User: How can a nanobody grip a helical surface where greasy side chains sit among charged ones? The target is 3-demethylubiquinone-9 3-methyltransferase from Coriobacteriia.

Target sequence: MRDNEHSQYQTVLPGDTGAPEYGELQHLVDGLFEDDPKRLVSKIDVLVRADIEGICGDLREVVDLLPGGRYTRRRLCDQMNSIITAHGWGYSYGTVY

Starting nanobody: DVQLVESGGGLVQPGGSLRLSCAASGRTDSIFAMGWFRQAPGKEREFIGAILFESGIIYYALSEKGRFTISRDNSKNTLYLQMNSLRPEDTAVYYCAAITLSPGNPGKLIYYWGQGTLVTVSS

The two are predicted to dock like this:
Amino acid sequence: MRDNEHSQYQTVLPGDTGAPEYGELQHLVDGLFEDDPKRLVSKIDVLVRADIEGICGDLREVVDLLPGGRYTRRRLCDQMNSIITAHGWGYSYGTVY
Amino acid sequence: DVQLVESGGGLVQPGGSLRLSCAASGRTDSIFAMGWFRQAPGKEREFIGAILFESGIIYYALSEKGRFTISRDNSKNTLYLQMNSLRPEDTAVYYCAAITLSPGNPGKLIYYWGQGTLVTVSS
């Protein structure tokens, strides 16, 4: 259940509901770095994983808009969060870390 | 184009093991990921797992954790699925997929599919 007891940077209030797909992008990011936190991933790696997992169309757009290149976890999250914020999606889908 | 040929399917008893192979040919240098999917009768196609070629990440659907292992031959072009502790609910046609970029639209992925190999788990 999404609420504020497990995060100090919730974008939704306790008892509020974001979109049903809230957390999908965080799951994607977690999976890319789970076994090697220092790995570099390319935009194509992110795109392929997003496509296989079938993330929703709004979150797929976040991936599609990533600049080309290779990313640390931090850089990937920063770029994704910039795109999320530009779309006003922090409430609906959350940000990633 | 990429061509995929699966092999290794067949009849196996519950608790048994099977190893599937998928040989890729054609424009294999364009492949960014390969994966395994399955489709049981009357069900939607279900993701099992994939390897991402650039990063080397292998990941699995949460439902299949622990019994199935994906590996790739270092000589390239062959993907494997090792299936252990098989159960009757694993009965399905198993498909290999290769994922490439569209030549005319590089943000769009194109999937190439094998014809599938049947795995039947039954006593």

Expert: It has to cover target I44, V48 and I52 while leaving nearby D45 and D51 with water or polar partners, since burying an unpaired charge is costly. Numbering runs sequentially along each chain, without an antibody scheme. All structures here are modelled, and their binding effects are estimates untested by experiment.

User: Should the binder mutation L109→Y, in CDR3, be considered a gain-of-binding variant?

Expert: No, it is predicted to lose much binding. Leucine rests against target V48 and D51. The tyrosine design has no reliable pose, so poor accommodation of the ring is only a guess.

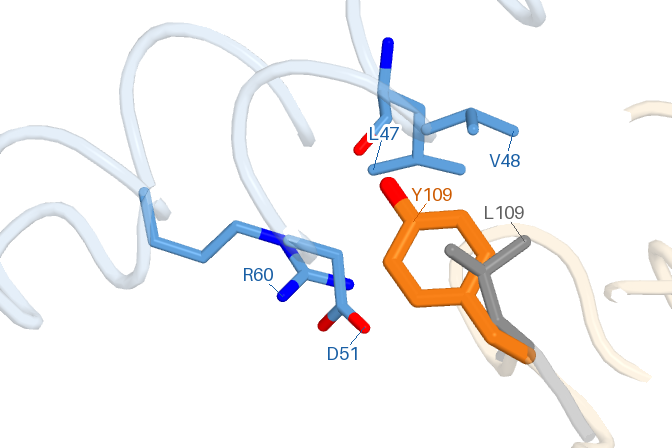
L109→Y laid onto the earlier pose, with the old side chain gray, the new orange, and target L47, V48, D51 and R60 blue. Each close-up shows one of several predicted models, with close polar atoms joined by dashes; a bond that most other predictions lack is treated as absent in the text.

User: Would you expect I99→L, also in CDR3, to destabilise the complex?

Expert: Yes, it is likely destabilised. Isoleucine touches target V48 and I52. Leucine is equally large but branches differently, suggesting that shape matters, though its placement is uncertain.

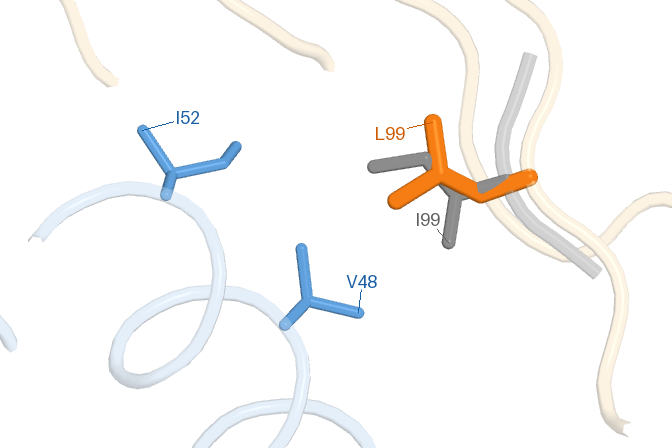
I99→L beside target V48 and I52.

User: Would L52→I, in CDR2, help or hurt the interaction?

Expert: Hurt, the prediction says. Leucine lies against target D45 and V48. With no dependable pose for the isoleucine design, contacts cannot explain the loss.

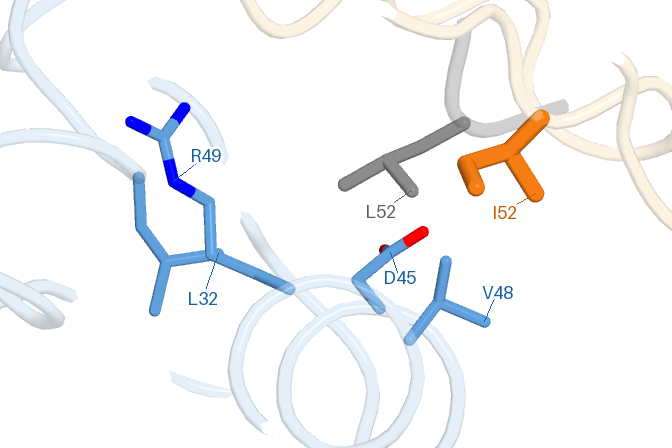
L52→I near target L32, D45, V48 and R49.

User: How would you describe the impact of L109→D on binding?

Expert: Negative, by prediction. The pose is unresolved, but aspartate would plausibly give up leucine's nonpolar contact with target V48 and bring a like charge toward D51.

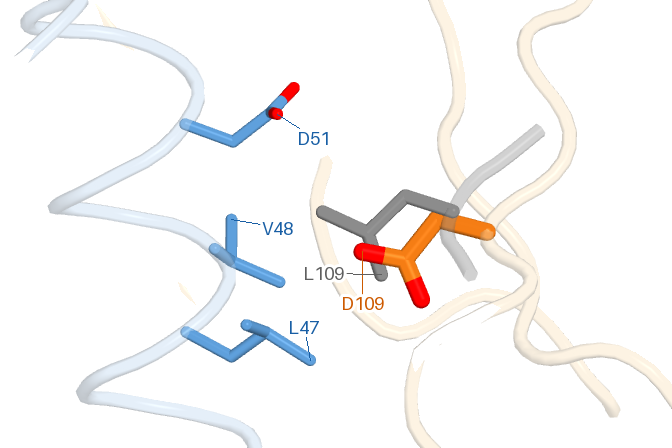
L109→D laid onto the earlier pose, with target L47, V48 and D51.

User: What would you expect if Y111→L, in CDR3, were tested against the target?

Expert: Expect much weaker binding. Tyrosine both touches and hydrogen-bonds to target D51. Leucine cannot make that bond, a possible cause, although no trustworthy pose emerges.

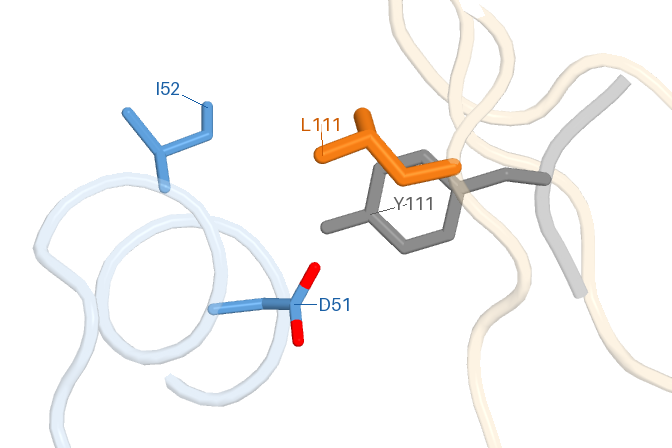
Y111→L beside target D51 and I52.

User: Is A33→I, in CDR1, better, worse or a tie?

Expert: Far worse, as computed. Alanine's methyl already meets target V48, so isoleucine may crowd the helix, though the new geometry is uncertain. The starting nanobody remains the working design.

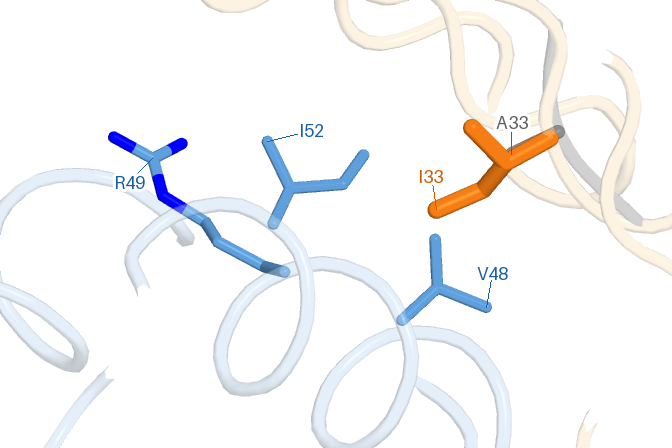
A33→I laid onto the earlier pose, with target V48, R49 and I52.

User: Does L52→V count as a gain of binding?

Expert: Yes, a predicted gain, and it becomes the working design. Valine keeps leucine's contacts with target D45 and V48 and adds I44 as the pose shifts. Binder Y59 leaves target I52 for L32 and D45, hydrogen-bonding to the latter. Binder E54 loses its hydrogen bond to target S42 but escapes the like charge of D45. The smaller side chain may let the loop settle more favorably.

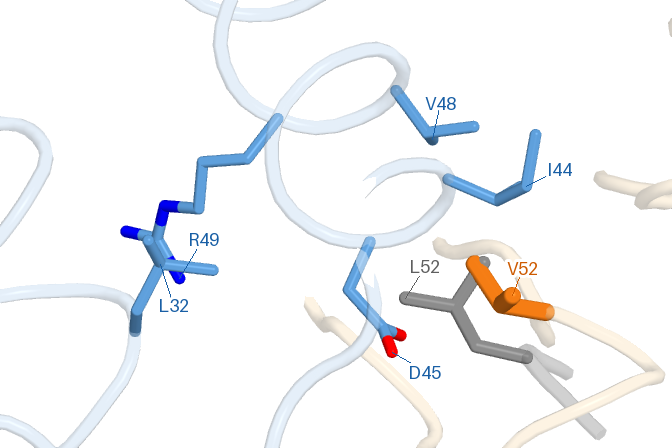
L52→V among target L32, I44, D45, V48 and R49.

User: Would L109→Q destabilise this complex?

Expert: Yes, severely, according to the model. Leucine now spans target L47, V48 and D51, whereas glutamine reaches only L47. Its polar amide seems a poor cover for this largely greasy patch.

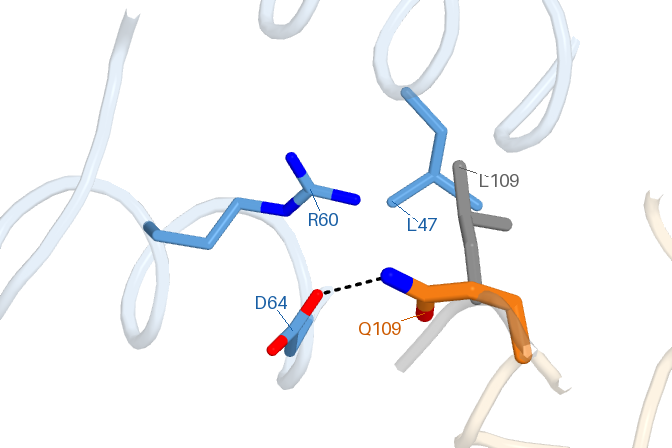
L109→Q with the old binder laid onto the new pose, near target L47, R60 and D64.

User: Does V52→Y help or hurt?

Expert: It is expected to hurt badly. Valine fits against target I44, D45 and V48. Tyrosine yields no convincing pose, but limited room would fit valine also outranking leucine and isoleucine.

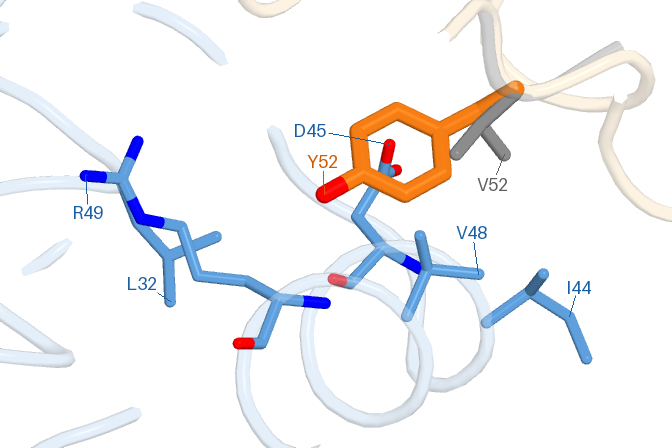
V52→Y laid onto the earlier pose, with target L32, I44, D45, V48 and R49.

User: What is the impact of L109→K?

Expert: Negative, in the prediction. Lysine trades leucine's packing for a salt bridge with target D51, while approaching the positive R60. The pose shifts: binder Y59 regains target I52, but binder G107 loses its backbone hydrogen bond to target R60, and binder Y111 stops packing against target D51. The ion pair apparently cannot repay those costs.

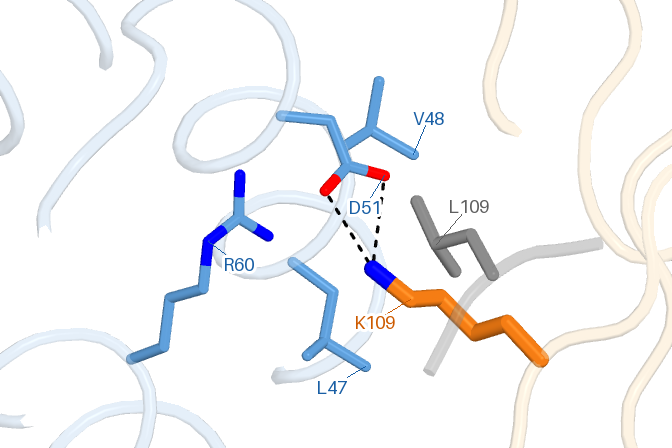
L109→K near target L47, V48, D51 and R60.

User: What would you expect from Y59→V, in CDR2?

Expert: Expect far weaker binding. Tyrosine lies against target L32, D45 and R49 and hydrogen-bonds to D45. Valine has neither the reach nor the hydroxyl, which may explain the loss, though this design cannot be placed reliably.

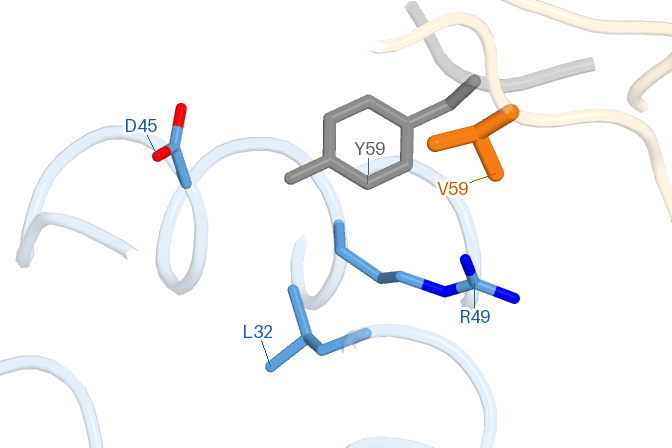
Y59→V beside target L32, D45 and R49.

User: Tag L109→Y, now alongside binder V52, as better, worse or tie.

Expert: Worse, as modelled. In a shifted pose, tyrosine keeps target L47 but exchanges V48 and D51 for K43 and I44. Binder Y59 picks up target V48 and I52, yet the binder loses G107's bond to target R60 and Y111's packing against target D51. The ring seems to find new contacts by disturbing useful ones.

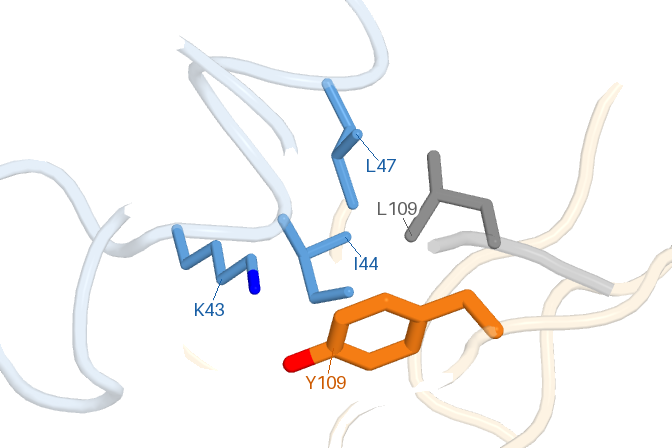
L109→Y with the old binder laid onto the new pose, near target K43, I44 and L47.

User: Should F32→V, in CDR1, be considered a gain of binding?

Expert: Yes, a large predicted gain, and it joins V52 in the working design. Both side chains touch target I44. Elsewhere, binder E54 now rests against target S42, and binder K65 forms a salt bridge with target E34. Shedding the ring may let the nanobody seat better; the local contact alone does not explain the gain.

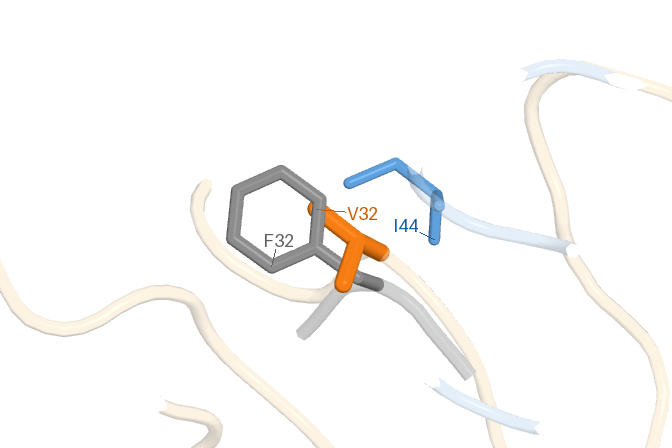
F32→V beside target I44.

User: Would you expect S55→A, in CDR2, to destabilise the complex?

Expert: Yes, lower stability is expected. Serine hydrogen-bonds to target D45, while alanine only grazes R70. Binder E54 swaps packing for a hydrogen bond at target S42, and binder L101 leaves target I44. The missing hydroxyl is the likeliest cause.

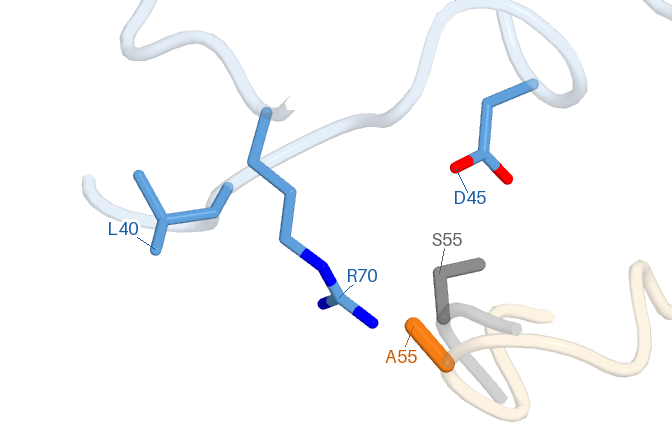
S55→A near target L40, D45 and R70.

User: Would E54→Q, next door, help or hurt?

Expert: Neither, really: predicted binding is about the same, so the working design keeps E54. Glutamate sits against target S42, whereas glutamine just brushes S42, I44 and R70. Binder K65's salt bridge to target E34 also disappears, suggesting that neither contact is decisive.

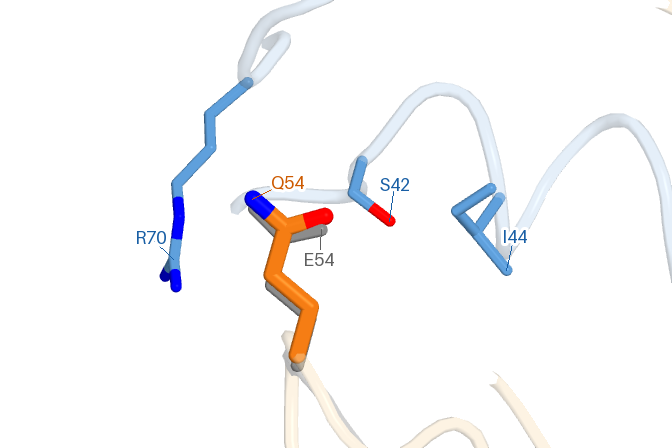
E54→Q near target S42, I44 and R70.

User: How would you describe the impact of Y111→W?

Expert: Positive, by prediction, and the working design adopts it. Tyrosine here offers just a hydrogen bond to target D51. Tryptophan preserves that bond and presses against target D51 and I52, although binder L101 loses target I44. A broad ring bearing a donor seems to suit this spot, consistent with leucine faring poorly.

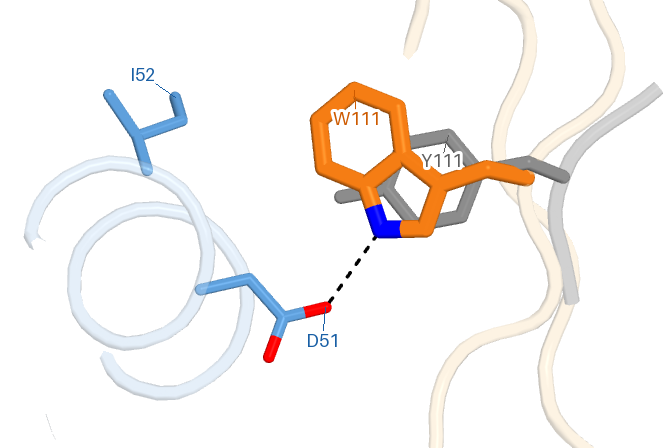
Y111→W beside target D51 and I52.

User: What would you expect from L109→K in this working design?

Expert: Expect much weaker binding. Lysine touches target D51 and forms a salt bridge with it, but abandons L47 and V48 and sits near R60's like charge. Binder L101 recovers target I44, while binder I57, I99 and G107 lose their respective contacts with target V41, V48 and R60. Charge again seems a poor substitute for nonpolar fit.

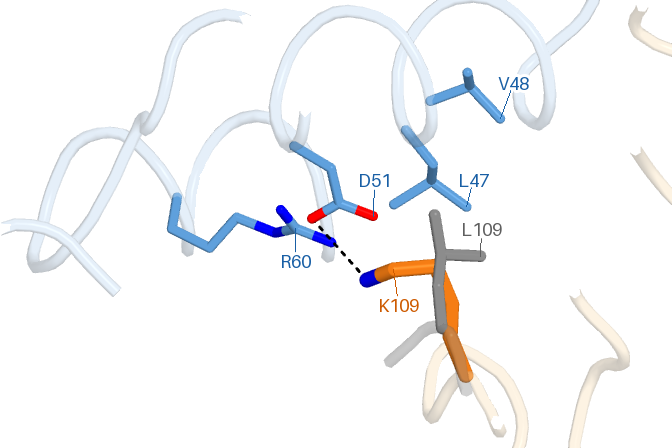
L109→K among target L47, V48, D51 and R60.

User: Which design is best overall?

Expert: The one carrying F32→V, L52→V and Y111→W. It is predicted to bind far better than the start, with a confidently modelled interface.

Final sequence: DVQLVESGGGLVQPGGSLRLSCAASGRTDSIVAMGWFRQAPGKEREFIGAIVFESGIIYYALSEKGRFTISRDNSKNTLYLQMNSLRPEDTAVYYCAAITLSPGNPGKLIWYWGQGTLVTVSS

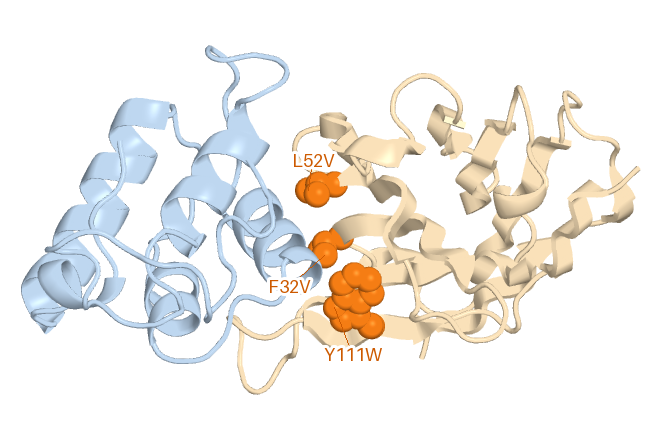
The final complex, with the target pale blue, the binder pale orange, and side chains that differ from the start as orange spheres.

User: What does this target want from a binder?

Expert: The predictions favor compact nonpolar side chains against the helix: binder V32 on target I44, binder V52 on target I44, D45 and V48, and binder I99 on target V48. Binder 109 does best as leucine, covering target L47, V48 and D51.

The target's acids appear to suit neutral hydrogen-bond donors, with binder S55 and Y59 serving D45, and binder W111 serving D51 while covering target I52. Binder F47, I57 and the G107 backbone also make contacts, but no mutation tests them, and binder 54 tolerates glutamine.

On the binder, the predictions argue against bulk at 32, 33 and 52, leucine at 99, and removing the donors at 55, 59 and 111. They also disfavor charged, polar or aromatic replacements at 109, even when a salt bridge forms.